User: The target is an ASCH domain-containing protein from Thermoproteus.

Target sequence: MREEMGPILSFKEKYLERVLSGEKRVTIRLGALRPRFQLVYIACCGMLYGEAVITKVEYLRLRDIGEDVLREEGFGSLEEALSELRGLYPRIDLDDVVSVIRFSLIRRYEKPISINAIKRT

Starting minibinder sequence: SGKLTPEQQALYDKLPKQGQKMYPGLVEIFLKEAKKEKEENGSDESDEEIKDKVRTKVLKMLLNFYEWLREQYGDPDAPGFQFNQ

Predicted starting complex, target first:
Amino acid sequence: MREEMGPILSFKEKYLERVLSGEKRVTIRLGALRPRFQLVYIACCGMLYGEAVITKVEYLRLRDIGEDVLREEGFGSLEEALSELRGLYPRIDLDDVVSVIRFSLIRRYEKPISINAIKRT
Amino acid sequence: SGKLTPEQQALYDKLPKQGQKMYPGLVEIFLKEAKKEKEENGSDESDEEIKDKVRTKVLKMLLNFYEWLREQYGDPDAPGFQFNQ
Repeated sequence: MREEMGPILSFKEKYLERVLSGEKRVTIRLGALRPRFQLVYIACCGMLYGEAVITKVEYLRLRDIGEDVLREEGFGSLEEALSELRGLYPRIDLDDVVSVIRFSLIRRYEKPISINAIKRT
Repeated sequence: SGKLTPEQQALYDKLPKQGQKMYPGLVEIFLKEAKKEKEENGSDESDEEIKDKVRTKVLKMLLNFYEWLREQYGDPDAPGFQFNQ
């Protein structure tokens, strides 16, 4: 239950345009995350930029991610993926369980809105 | 826009404005997936039958999502959402 993922999928600013152009369609997250719904908002920097639908979620150890995922993320190797993920998760290693989340952008907002527009109570 | 049955139109009309804005893009995504599945499975379904199924699926998915969102976070038609396409 505490491993559930809310309706917000957040990205670093450097990945945002690739997500919003539809170029980036996969993300790797630490842990076995369970999305409550397939529909998510795309978030960065305290703002929402659009909506996406999650089409697939896989749970596996980081060492076991496939070449297709590495290529789609733009990583030349598993070592490169590990290095990037350590920027977000300093203690992640190859034996950690990750969620490989595939998604498709539904629409991009013309103007971003504050994430607080959907957070209350 | 597209041809909705009266039952589908009733579901669509229950959606908040944000859900209505999501609908076309979500239908497009699931139409592509459904057509790929038809080709892989050799199904005899017509394009119209596939479209009808996808429209209903998307409408029900959106309604289920927004019923939950409204319960958890409040009105999805808040002014902030209305400034985005």

All structures and binding outcomes here are computed, not measured.

What happens with the replacement N64D in the binder's third helix?

Model: N64 only grazes the target's F37. With aspartate there, predicted affinity falls, and the starting design remains the running best. The variant cannot be placed reliably on the target, so the contacts offer no explanation. One possibility is that aspartate, a poor helix former with its charge close to the backbone, unsettles this helix.

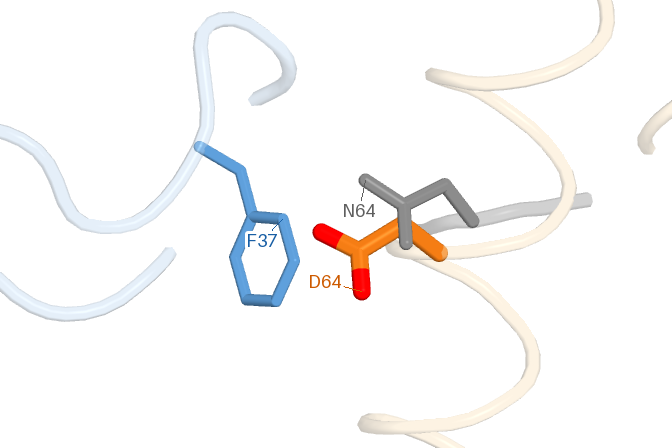
N64D beside target F37, with the old side chain in gray, the new one in orange and target residues in blue. These views use one predicted model apiece and draw its polar contacts as dashes; the text follows the consensus of the predictions, so the two can differ.

User: What about F65I, one position along?

Model: The binder's F65 lies against F37, L39 and Y41 of the target. Predicted affinity falls with this replacement, and no dependable bound structure emerges. Isoleucine is still hydrophobic, but it is shorter and branches near the backbone, so it probably cannot cover this largely aromatic patch as a flat ring does.

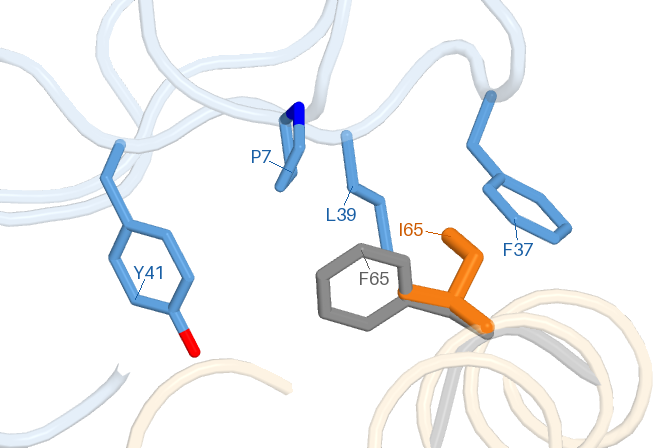
F65I laid onto the earlier design's pose, with target P7, F37, L39 and Y41.

User: How does M61E fare, in the same helix?

Model: M61 rests on the target's L39. Glutamate makes predicted affinity fall, so methionine stays. The variant's position on the target is uncertain, but a carboxylate is likely a poor substitute for a flexible, nonpolar chain beside a leucine.

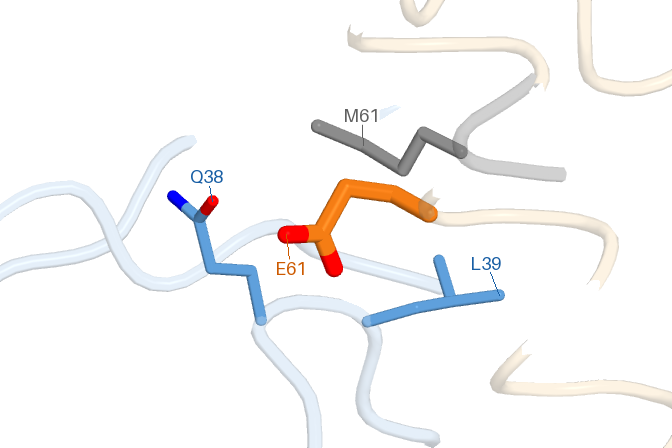
M61E with target Q38 and L39.

User: What does Q82P do in the binder's C-terminal loop?

Model: Q82 has no consistent partner on the target. Predicted affinity rises, and the Q82P variant becomes the running best. Proline sits against the target's A117 and I118, the binder shifts its pose, and binder Q85 reaches target Y109 and I113. Proline may help both by offering a small nonpolar surface and by restricting the backbone of a flexible tail.

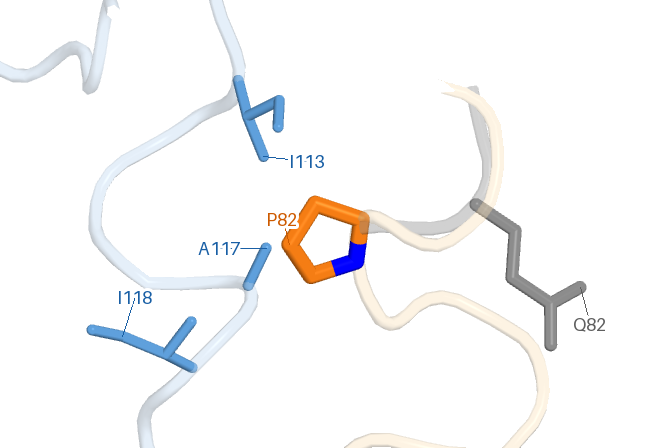
Q82P with target I113, A117 and I118.

User: With P82 carried forward, what comes of L26I in the second helix?

Model: L26 touches L39, V53 and I106 on the target's strands. Predicted affinity is about unchanged, and the running best keeps leucine. Isoleucine retains only I106, and binder M22, I29 and M61 lose touch with target E51, I106 and L39, respectively. Gains elsewhere may compensate: binder E33 meets target T55, binder Y73 meets target R120, and the backbone of binder F83 hydrogen-bonds to target R107.

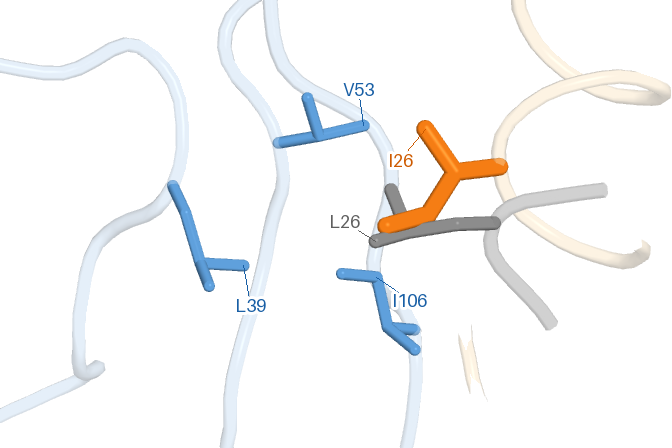
L26I with target L39, V53 and I106.

User: And M61Q?

Model: This replaces the methionine that leans on target L39 with a neutral, polar side chain. Predicted affinity falls sharply, and the variant has no trustworthy pose. Since glutamate and glutamine both do worse than methionine, charge alone is an unlikely cause. The position appears to need nonpolar character.

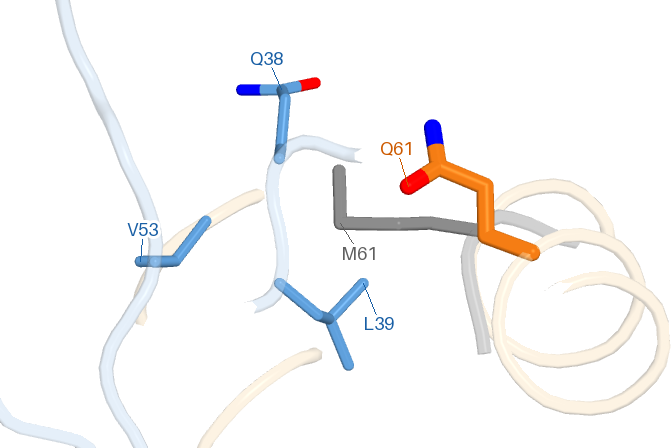
M61Q with target Q38, L39 and V53.

User: What is predicted for Y66I in the third helix?

Model: Y66 makes only glancing contact with the target's Y41. The replacement brings a fall in predicted affinity and is not kept. Isoleucine finds no steady partner, and binder Q85 leaves target Y109, although binder Y73 gains target R120. The tyrosine may matter indirectly, perhaps by supporting the binder's own tail.

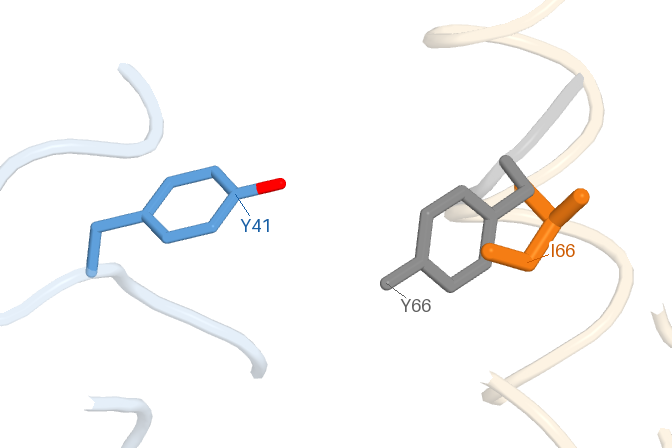
Y66I with target Y41.

User: How about Y73F, further along that helix?

Model: In the running best, Y73 lies against target I118 and K119. Without the hydroxyl, predicted affinity rises, so F73 joins P82 in the running best. The ring keeps I118, and a purely hydrophobic side chain plausibly suits that neighbor better.

Other contacts rearrange too. Binder F30 and E33 reach target T55, and the backbone of binder F83 hydrogen-bonds to target R107, while binder M22, I29 and Q85 part from target E51, I106 and I113, respectively.

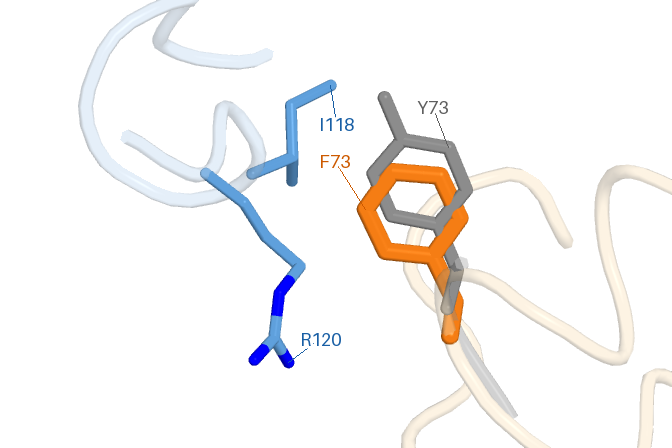
Y73F with target I118 and R120, the old binder laid onto the new pose.

User: What does N64E do on that background?

Model: N64 now sits against the target's F37. Predicted affinity holds roughly level, and asparagine stays. Glutamate keeps the F37 contact, so a negative charge is tolerable here. Its longer chain and greater ease in a helix may explain why it differs from aspartate, though N64D is made on a different background.

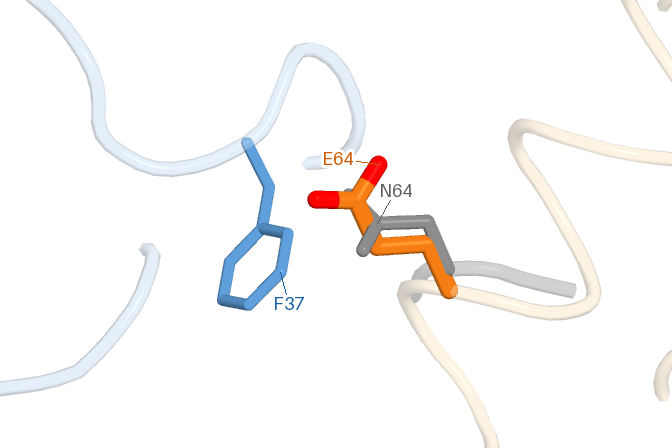
N64E with target F37.

User: What about G25Q in the second helix?

Model: G25 has no side chain and makes no steady contact with the target. Predicted affinity rises greatly, and the running best now carries Q25 along with F73 and P82. Glutamine lies against the target's I106 and hydrogen-bonds to its backbone. The amide seems well placed to satisfy an exposed backbone group on that strand, and replacing glycine probably steadies the helix as well.

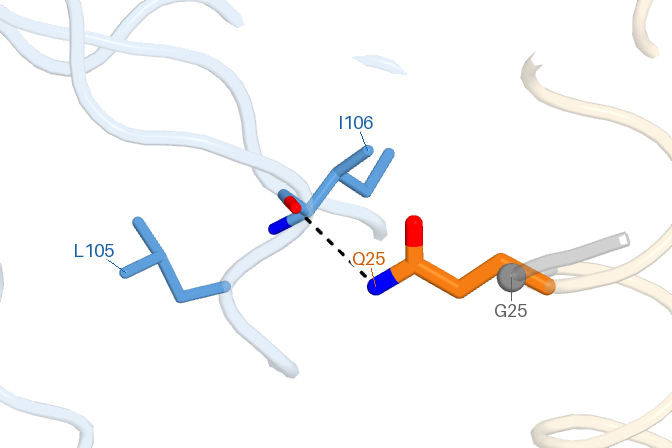
G25Q with target L105 and I106.

User: And Q25R at the same position?

Model: Q25 both touches target I106 and bonds to its backbone. With arginine, predicted affinity falls, so glutamine is retained. Arginine hydrogen-bonds to the backbone of target L105 instead and no longer rests on I106. Both residues favor helices, which suggests that glutamine's particular reach and fit are part of its advantage.

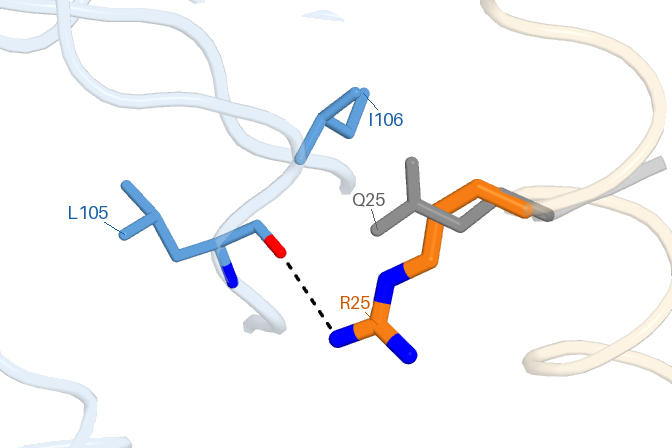
Q25R with target L105 and I106.

User: Back in the loop, how does P82F fare?

Model: In the current pose, P82 just brushes target I113 and A117. Phenylalanine causes predicted affinity to fall, and proline stays. The new ring presses on target I113 and I118, but binder Q85 loses its hydrogen bonds to the backbone of target E110 and K111, and binder M61 moves from target L39 to V53. Proline's value therefore seems to lie more in shaping the tail than in its own contacts.

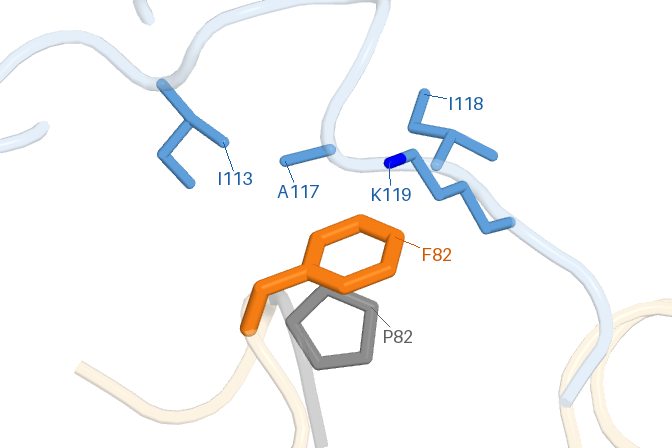
P82F with target I113, A117, I118 and K119.

User: What happens with F73W?

Model: The binder's F73 nestles against A117 and I118 in a target helix. Predicted affinity falls for this variant. Tryptophan leaves those residues for target R120. Binder M61 trades target L39 for V53, and binder F83 picks up target L48 and Y109. The larger ring system probably fits poorly in the spot that phenylalanine occupies.

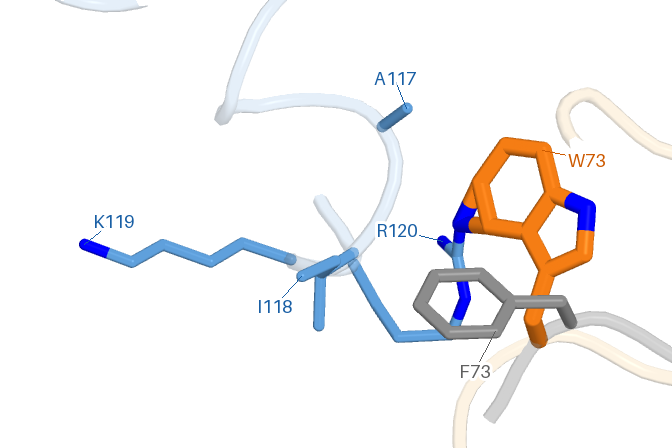
F73W with target A117, I118, K119 and R120.

User: And F73D?

Model: The starting point is again phenylalanine on target A117 and I118. There is a large fall in predicted affinity, and F73 remains. Aspartate contacts target R120 and forms a salt bridge with it, but gives up the nonpolar patch. Binder M61 also loses target L39, and binder Q85 loses target Y109 and its bond to the E110 backbone. A salt bridge open to water likely cannot repay the lost hydrophobic contact.

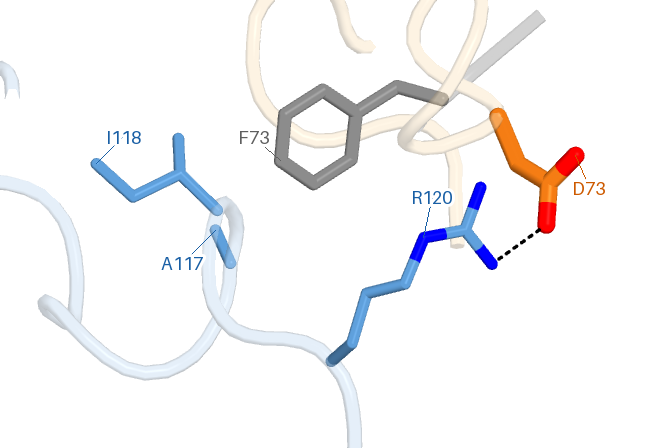
F73D with target A117, I118 and R120.

User: What does L26F do in the second helix?

Model: L26 sits among target L39, V53 and I106. Predicted affinity falls steeply, so leucine is kept. Phenylalanine touches the same residues, and the only contact lost is between binder M61 and target L39, which hardly explains so large an effect. Because isoleucine is tolerated here, crowding by the bulkier ring is a reasonable guess.

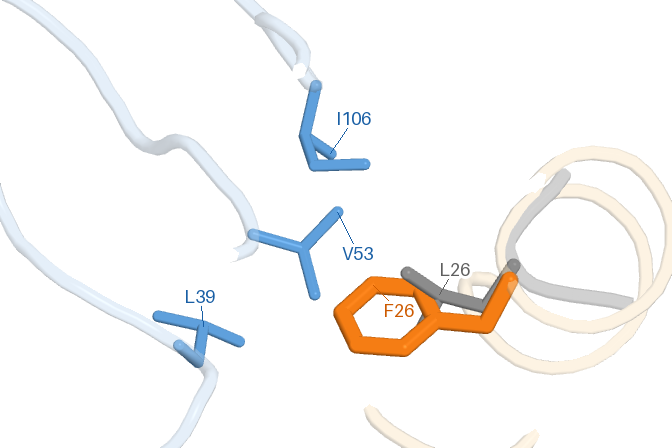
L26F with target L39, V53 and I106.

User: How about F30L, a helical turn away?

Model: F30 covers the target's V53 and T55. With leucine, predicted affinity falls, leaving the running best as it is. The smaller side chain only skims those residues. Binder N64 also loses target F37, and binder Q85 loses its bond to the backbone of target E110. Leucine appears too short to fill this part of the interface.

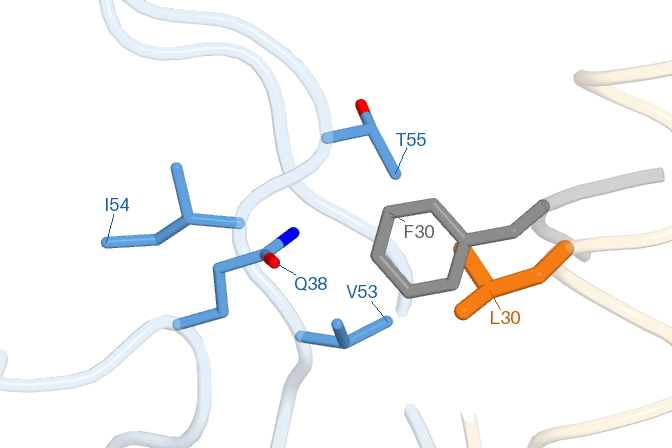
F30L with target Q38, V53, I54 and T55.

User: Which design is best overall, and what does this target want from a binder?

Model: The best design combines G25Q, Y73F and Q82P, and its predicted affinity is far above that of the start, with a confidently modelled interface.

Its sequence is: SGKLTPEQQALYDKLPKQGQKMYPQLVEIFLKEAKKEKEENGSDESDEEIKDKVRTKVLKMLLNFYEWLREQFGDPDAPGFPFNQ

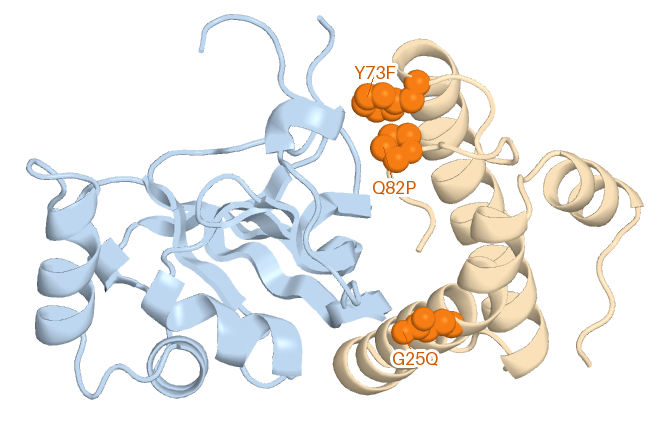
The whole final complex, with the target in pale blue, the binder in pale orange and the side chains changed by G25Q, Y73F and Q82P as orange spheres.

The predictions favor closely sized hydrophobic side chains over the target's strands. In the binder's second helix, that means leucine or isoleucine at 26 near target I106, and phenylalanine at 30 over target V53 and T55. Beside them, glutamine at 25 supplies a hydrogen bond to the target's I106 backbone.

In the third helix, they favor methionine at 61 against target L39, an aromatic ring at 65 over target F37, L39 and Y41, and phenylalanine at 73 against target A117 and I118. Tyrosine does better than isoleucine at 66, while 64 accepts asparagine or glutamate. In the tail, proline at 82 seems to help position binder Q85 against the target's loop from Y109 to K111. Binder M22, I29, E33, W68, L69 and F83 also line the modelled interface, though no variant tests them or Q85.

The predictions disfavor polar residues at 61, aspartate at 64 or 73, smaller aliphatic side chains at 30 and 65, arginine at 25, and extra bulk at 26, 73 or 82. A new salt bridge or a larger ring does not improve predicted affinity when it displaces contacts that already fit.